How does a small helical protein grip a surface where oily rings sit among acidic side chains and exposed backbone? That is the problem posed by this site on a cellobiose dehydrogenase-like cytochrome domain-containing protein from Xylariales. Every structure and outcome here is computed, and none comes from an assay.

The target: MKWTSSLAGLASLFTLGKPSFLNSASYKRAQMQLVAAQADSTPVEDAETGITFQSFTNEVDVTYRLALPADASAEKPYDVILQVISPITNGWVAWAWGGSMTYNPLTVVWANGNDAQYSSRQALGYYTPAMYEDATYTVLKGTGSNATHFKLTALCTGCASWPDFDGNVMTLDGASQVNFAYAYSTTPVDEPANQESTFSIHDSVGHWTHDLAAARSDKFSSWVAANKVNTTTYRRPVRIGRFEY

The starting binder, 68 residues long: MKKEKMEEFLEEIEKLGELSPEAFKQLRDIFDDMVERNGGKDEFSEYAVKLFLRRYKQLLKEQERKKQ

Folding the sequences together gives this model.
């Protein structure tokens, strides 16, 4: 392609400032990113766990919280502590780790009686997402539901990183700010006790910017250790090392 | 580039007739979207192909449940 003639035509055509108008959508996107560079998340101390999170609450009072290891960066995968809190009136809520409902990991949460069910998902389109096995969760203290809310607090391995289309592992830059997406529906999932339940398409979606750099803490490992759920049963459905009795 | 491989795979699925026309259209729309997100390239990693095949299998499973 001979862009040389196009460059000359572009210059002559847009001498009156038209190049900036031709990039009007790009300009508005850049301006929206400048506003989002002041992240939407804010610090919150969670009394139940003792964790200091970066927290975002959307327009329907669903709360998304994150804490990261002190050395989190784009250079290598890292675990995260996440917390999702929703009014009980939502049938399910979701967190899209790459800011899109497709190709990135999805954390889906819903109430199941007095418990909160989580489901690791991934989709390539707008349909019931498939199970995503490359993100694994360890449920932490305070997970459950009551008459007003359901809540997941969990350690996740593989939420903040996933392969791209070339097979290279992409990791969210823990030293930066990132755009996340949320989705929710007031329609209950079809089988709340089944982690693989089908569920209807979302009622609404939205985006926010989260300050990952501010979510980093050298207390990350101690927070995980302090909030592990210790289950002792004769039959052991959960494997937690030397506490199997 | 492996463009012909992926298009050939989709043609084989269509010929097999295992998916309803509606399900096959969903799969083709997903493939077209993946190509667009990949900068127009029809050369995908083994991982990306595995994700696409996962959706194909999911569609087959959903179709079988509806027959019951």
């Amino acid at each position: 392609m001979k862009w040389t003639s196009s460059l000359a035509g572009l210059a002559s055509l847009f001498t009156l400032g038209k190049p900036s108008f031709l990039n009007s959508a790009s300009y508005k996107r850049a301006q929206m990113q400048l506003v989002a560079a002041q992240a939407d998340s804010t610090p919150v101390e969670d009394a139940e766990t003792g964790i200091t999170f970066q927290s975002f609450t959307n327009e329907v009072d669903v709360t998304y919280r994150l804490a990261l290891p002190a050395d989190a960066s784009a250079e290598k995968p890292y675990d995260v502590i996440l917390q999702v809190i929703s009014p009980i009136t939502n049938g399910w809520v979701a967190w899209a780790w790459g800011g899109s409902m497709t190709y990135n990991p999805l954390t889906v949460v819903w109430a199941n009686g007095n418990d909160a069910q989580y489901s690791s998902r991934q989709a390539l389109g707008y349909y019931t997402p498939a199970m995503y096995e490359d993100a694994t969760y360890t449920v932490l203290k305070g997970t459950g539901s009551n008459a007003t809310h359901f809540k997941l607090t969990a350690l996740c391995t593989g939420c903040a990183s996933w392969p791209d289309f070339d097979g290279n592992v992409m990791t969210l830059d823990g030293a930066s700010q990132v755009n996340f997406a949320y989705a929710y529906s007031t329609t209950p999932v079809d089988e709340p006790a089944n982690q693989e339940s089908t569920f209807s398409i979302h009622d609404s979606v939205g985006h926010w910017t989260h300050d990952l750099a501010a979510a980093r803490s050298d207390k990350f490992s101690s927070w995980v250790a302090a909030n592990k759920v210790n289950t002792t049963t004769y039959r052991r459905p959960v494997r937690i090392g030397r506490f199997e009795y | 580039m492996k463009k012909e491989k992926m298009e050939e795979f989709l043609e084989e699925i269509e010929k097999l007739g295992e998916l309803s026309p509606e399900a096959f259209k969903q799969l083709r729309d997903i493939f077209d979207d993946m190509v667009e997100r990949n900068g127009g390239k029809d050369e995908f990693s083994e991982y990306a192909v595995k994700l696409f095949l996962r959706r194909y299998k999911q569609l087959l499973k959903e179709q079988e449940r509806k027959k019951q």

Residues numbered 100 or higher belong to the target, and lower numbers to the binder, whose second and third helices face the site. Each candidate adds mutations to the running best, initially the starting binder, and is compared with it.

What does R37->W/S45->R/Q58->S do? R37 hydrogen-bonds to T102 and lies against Y103 and F165. Loop residue S45 bonds to the backbone of F165, and Q58 to that of T128.

Prediction: Computed binding goes down sharply. No reliable pose emerges, perhaps because three hydrogen-bonding side chains change at once.

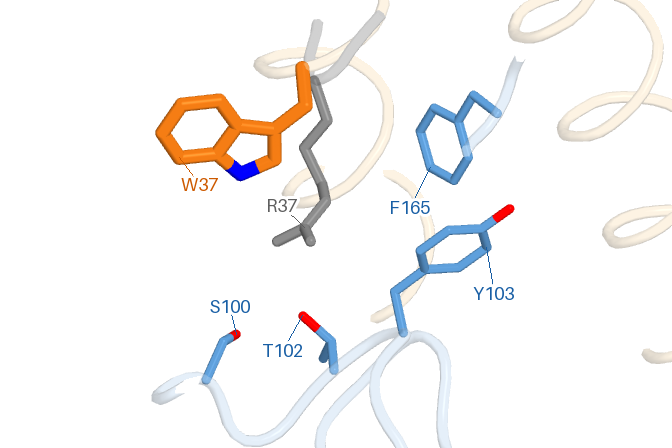
R37->W overlaid on the earlier pose near T102, Y103 and F165, with the old side chain gray, the new one orange and target residues blue. These views use one predicted model apiece and draw its polar contacts as dashes; the text counts only contacts that most of the models share.

How about Y47->R/L51->I/R55->N, all on helix 3? Y47 rests on P163, L51 on Y103, Q122 and L124, and R55 on Y127.

Prediction: The candidate scores below the running best. Its placement is too uncertain to show which mutation matters.

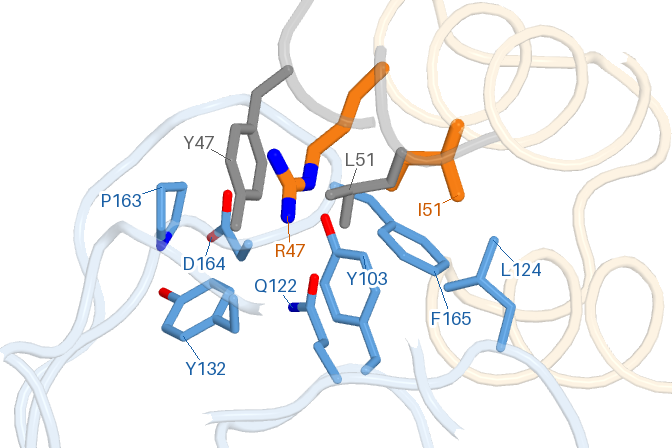
Y47->R/L51->I overlaid on the earlier pose near Y103, L124 and P163.

What follows from F44->L/R65->S? Loop residue F44 leans on F165, while R65, late in helix 3, grazes T198.

Prediction: Predicted affinity falls. Neither replacement keeps a steady contact, and the binder shifts. The shorter side chains may simply not reach.

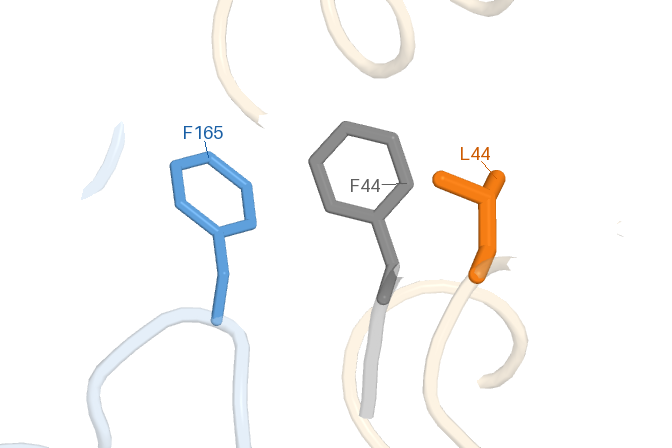
F44->L beside F165.

And F52->L/R55->Q? On helix 3, F52 only brushes L124, and R55 lies against Y127.

Prediction: Computed binding goes up, making this the running best. The new residues hardly touch the target, but the pose shifts: Q26 meets Y127, D29 hydrogen-bonds to it, and Q58 loses its bond to T128. Trimming two bulky side chains may let helix 2 settle against Y127.

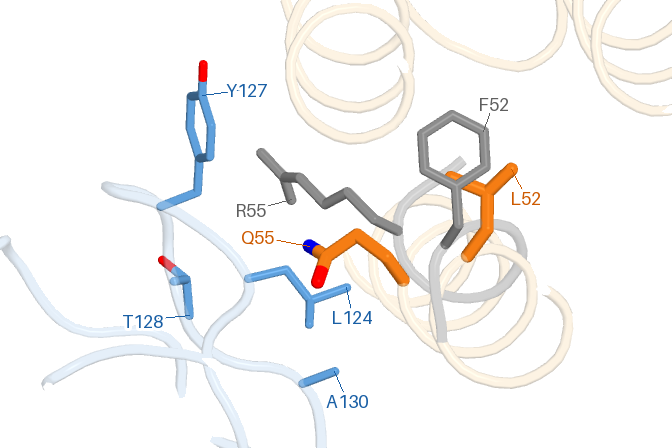
F52->L/R55->Q near L124, Y127, T128 and A130.

Where does F44->W/Y47->K/K50->G lead? F44 touches F165. Y47 now hydrogen-bonds to Q122 and covers P163, D164 and G167, while K50 pairs with D134.

Prediction: This candidate is far inferior by the score, with no dependable pose. Losing a ring and a salt bridge could contribute, as could glycine's tendency to loosen a helix.

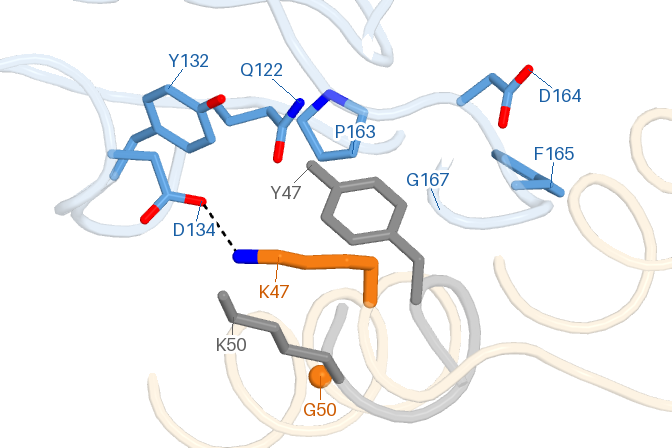
Y47->K/K50->G near Q122, D134 and P163.

What if the mutations are Q26->E/R37->K/R65->E? Q26 sits on Y127, R37 spans T102, Y103 and F165, and R65 forms a salt bridge with E191.

Prediction: Predicted affinity falls. E26 still meets Y127, and K37 keeps both rings but drops the T102 bond. E65 loses contact, plausibly repelled by E191.

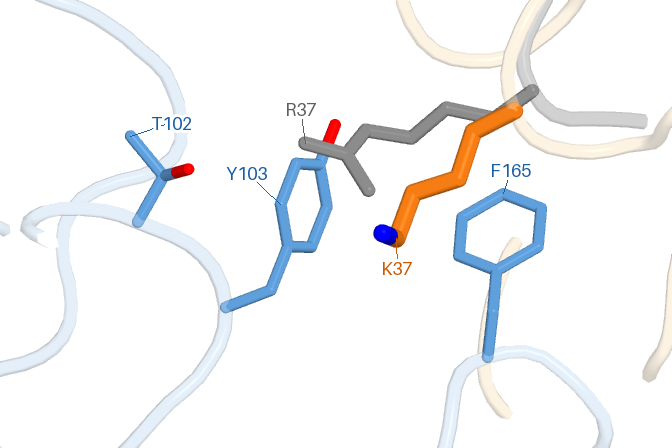
R37->K beside T102, Y103 and F165.

How does R37->G/E46->P/Y47->E fare? R37 and Y47 hold the contacts just described, and E46, early in helix 3, touches Y245.

Prediction: It scores below the running best. The pose moves, G37 scarcely reaches F165, and P46 has no steady partner. E47 keeps P163 but sits near D134, where like charges probably repel.

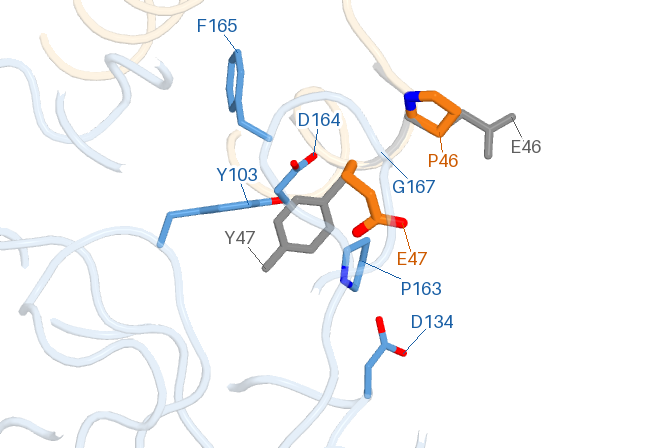
E46->P/Y47->E near D134 and P163, with the old binder overlaid on the new pose.

What comes of M34->F/K41->L? M34, on helix 2, presses on F165, and loop residue K41 pairs with D166.

Prediction: Computed binding drops steeply, and no trustworthy pose is found. A rigid ring may crowd the space that flexible methionine fills, and leucine cannot make a salt bridge.

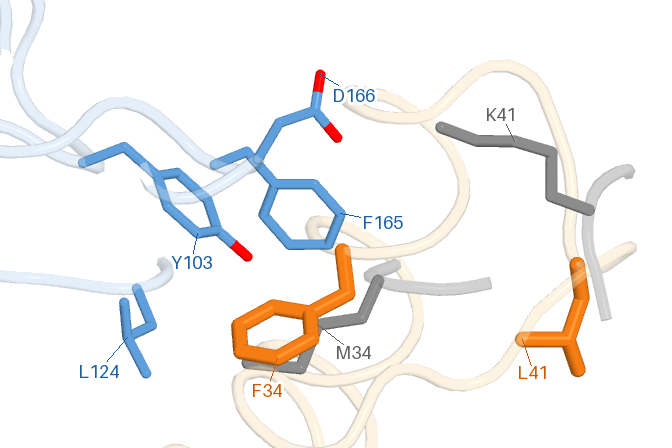
M34->F/K41->L overlaid on the earlier pose near F165 and D166.

What about Q26->F/R37->V/R54->T? Q26 touches Y127, and R37 reaches T102, Y103 and F165. R54, on helix 3, bonds to Q122, pairs with D134 and lies on A130 and Y132.

Prediction: The candidate scores far below the running best. F26 stays on Y127, but V37 retains only F165 and T54 just skims A130 and M131. Shortening both arginines likely removes too much of the interface.

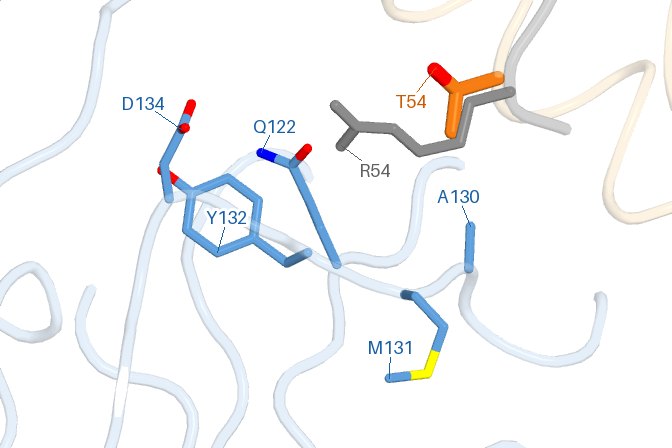
R54->T near Q122, A130, Y132 and D134.

What happens with P21->D/A48->Q? P21, on helix 2, has no steady target contact, while A48, on helix 3, sits against F165.

Prediction: Predicted affinity rises, and both mutations carry forward. Q48 keeps the packing and hydrogen-bonds to the F165 backbone, while Q55 bonds to the T128 backbone. Several contacts from loop residues K41, F44 and S45 lapse. D21 remains off the interface, so the glutamine is the likelier cause, though it is not tested alone.

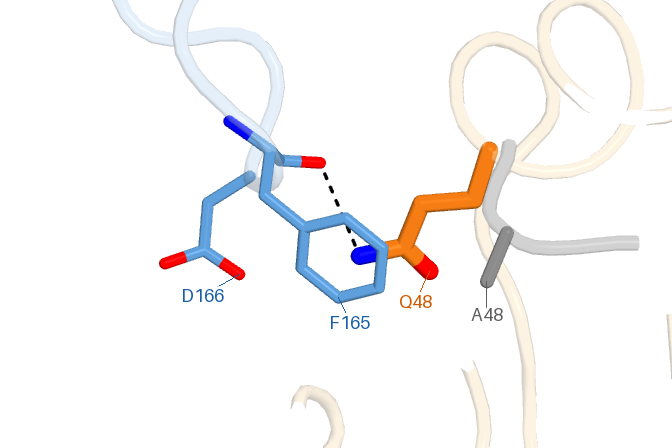
A48->Q beside F165 and D166.

How does the binder take Y47->E/Q48->M/Q63->N? Y47 covers P163 and G167, Q48 holds F165, and Q63 has no regular partner.

Prediction: Computed binding goes down a long way. E47 and M48 preserve the packing, and N63 stays free, but methionine cannot supply the backbone bond. M34 and N38 also leave F165. Losing that bond while adding an acid near D164 may explain the result.

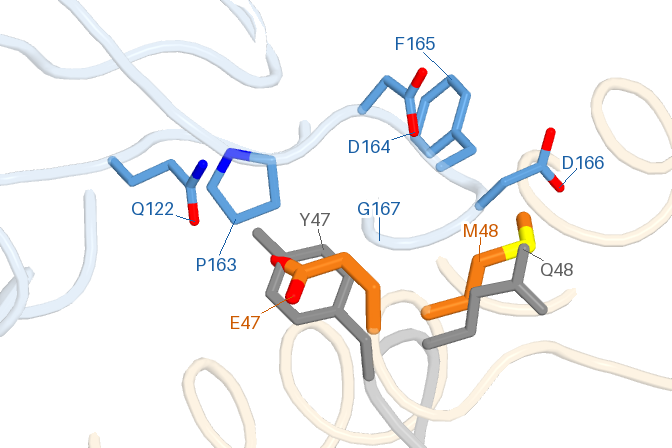
Y47->E/Q48->M near P163, D164, F165 and G167.

What is the effect of A23->L/Q58->F/E62->T? A23, on helix 2, makes no lasting contact. On helix 3, Q58 touches A130, and E62 bonds to T128 and meets T198.

Prediction: This candidate is superior by the score and becomes the running best. F58 spreads across T128, P129, A130 and M131, T62 keeps T198, and L23 stays clear. R65 gains a salt bridge with E196, while R54 loses its own with D134. Broader packing and one less acid near E196 could both help.

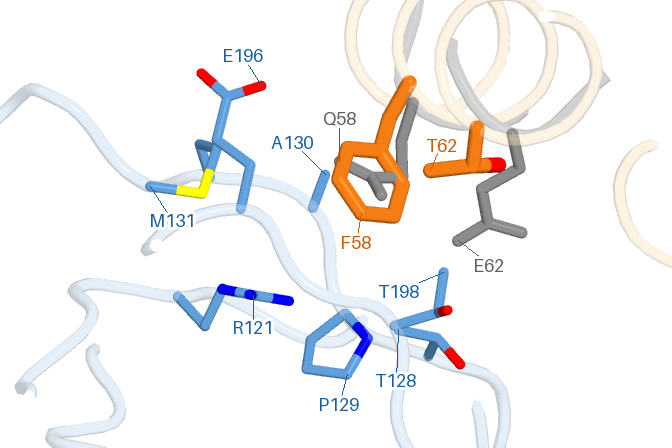
Q58->F/E62->T near T128, P129, A130, M131 and T198.

What does Q48->E/K66->R bring? Q48 bonds to the F165 backbone, and K66, late in helix 3, grazes T198.

Prediction: Predicted affinity falls sharply. R66 has no steady contact. E48 still touches F165 but loses the bond, and M34 and N38 again let go. Glutamate matches glutamine's shape, so the likely trouble is trading a hydrogen-bond donor for a negative charge near D166.

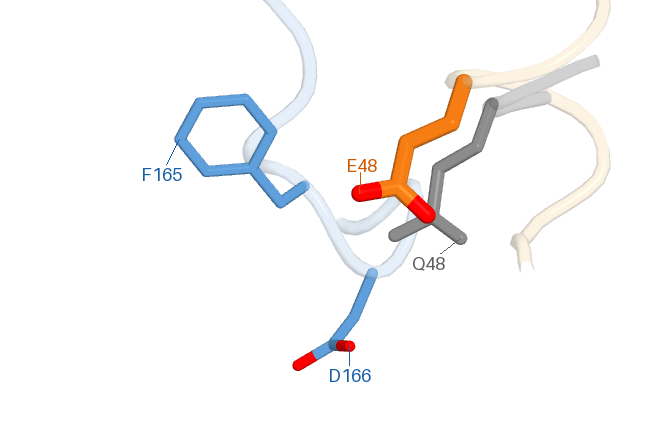
Q48->E beside F165 and D166.

And Q26->F/R54->T, this time leaving R37 intact? Q26 lies on Y127, and R54 now engages only Q122.

Prediction: Computed binding is about level, so the running best stays. F26 keeps Y127, although D29 loses it, and T54 brushes A130 and M131. This points to R37->V as the earlier problem, with the caveat that R54 had more contacts to lose then.

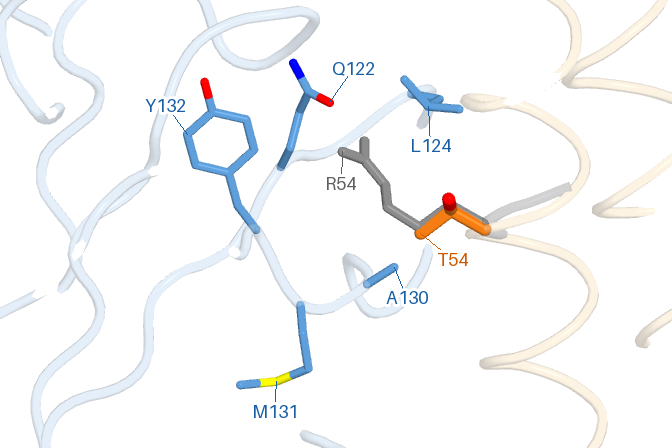
R54->T near Q122, A130 and M131.

How does Q55->N/F58->M/R65->L compare? Q55 bonds to the T128 backbone, F58 covers T128 through M131, and R65 pairs with E191 and E196.

Prediction: It is inferior by the score. N55 touches L124 instead, M58 covers only T128 and A130, and L65 packs without salt bridges. Any of these losses could be responsible.

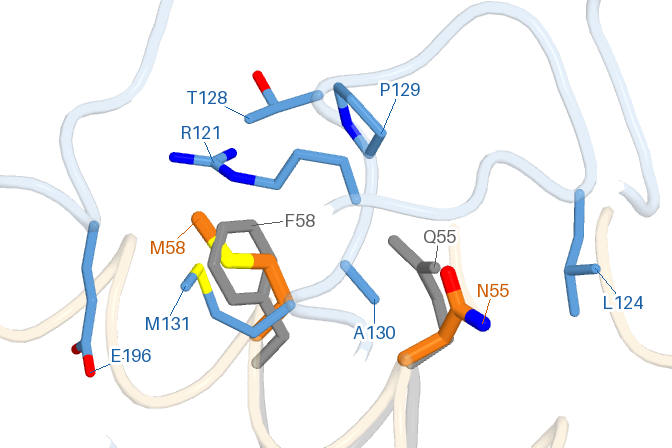
Q55->N/F58->M near L124, T128, P129 and A130.

What about Q26->E/D33->A on helix 2? Q26 rests on Y127, and D33 lightly touches Y103 and L124.

Prediction: Predicted affinity holds roughly steady, and neither mutation is kept. E26 stays on Y127 and A33 loses contact. R37's bond to T102 also disappears, suggesting that this bond alone is not essential.

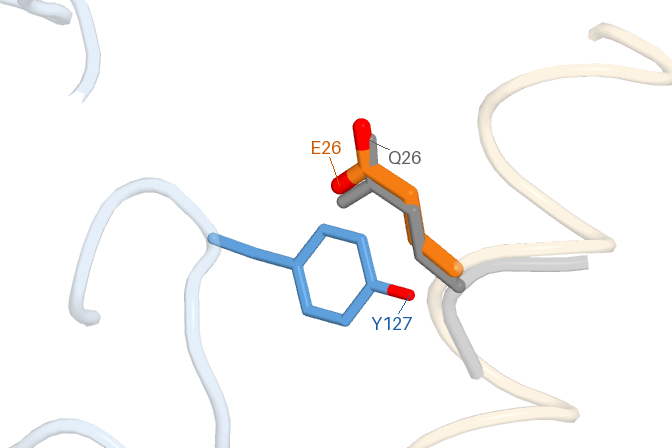
Q26->E beside Y127.

The overall best design carries P21->D/A23->L/A48->Q/F52->L/R55->Q/Q58->F/E62->T. It scores far above the start, and its modelled interface is confident.

Its sequence: MKKEKMEEFLEEIEKLGELSDELFKQLRDIFDDMVERNGGKDEFSEYQVKLLLRQYKFLLKTQERKKQ

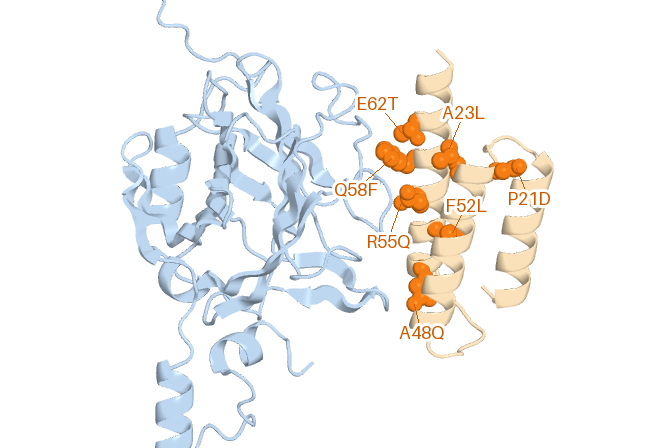
The final complex, with the target pale blue, the binder pale orange and side chains that differ from the start as orange spheres.

So what does this target want? The predictions favor surrounding its F165 with the binder's M34, R37, N38 and Q48. Position 48 suits a neutral amide that can bond to backbone, and position 37 a long arginine lying across Y103 and F165. Nearby, Y47 covers P163, while I30 and L51 supply aliphatic packing against L124.

Farther along, the predictions favor glutamine at 55 for the T128 backbone, an aromatic ring at 58 over T128 through M131, and a positive charge at 65 for E191 and E196. Position 26 accepts varied side chains against Y127, and 33 and 54 appear flexible in the best design.

The changes to avoid are acids at 47, 48 or 65, where the target is already negative, short side chains at 37, and loss of the ring at 47. Since mutations always come in groups, these preferences remain inferences from the predictions.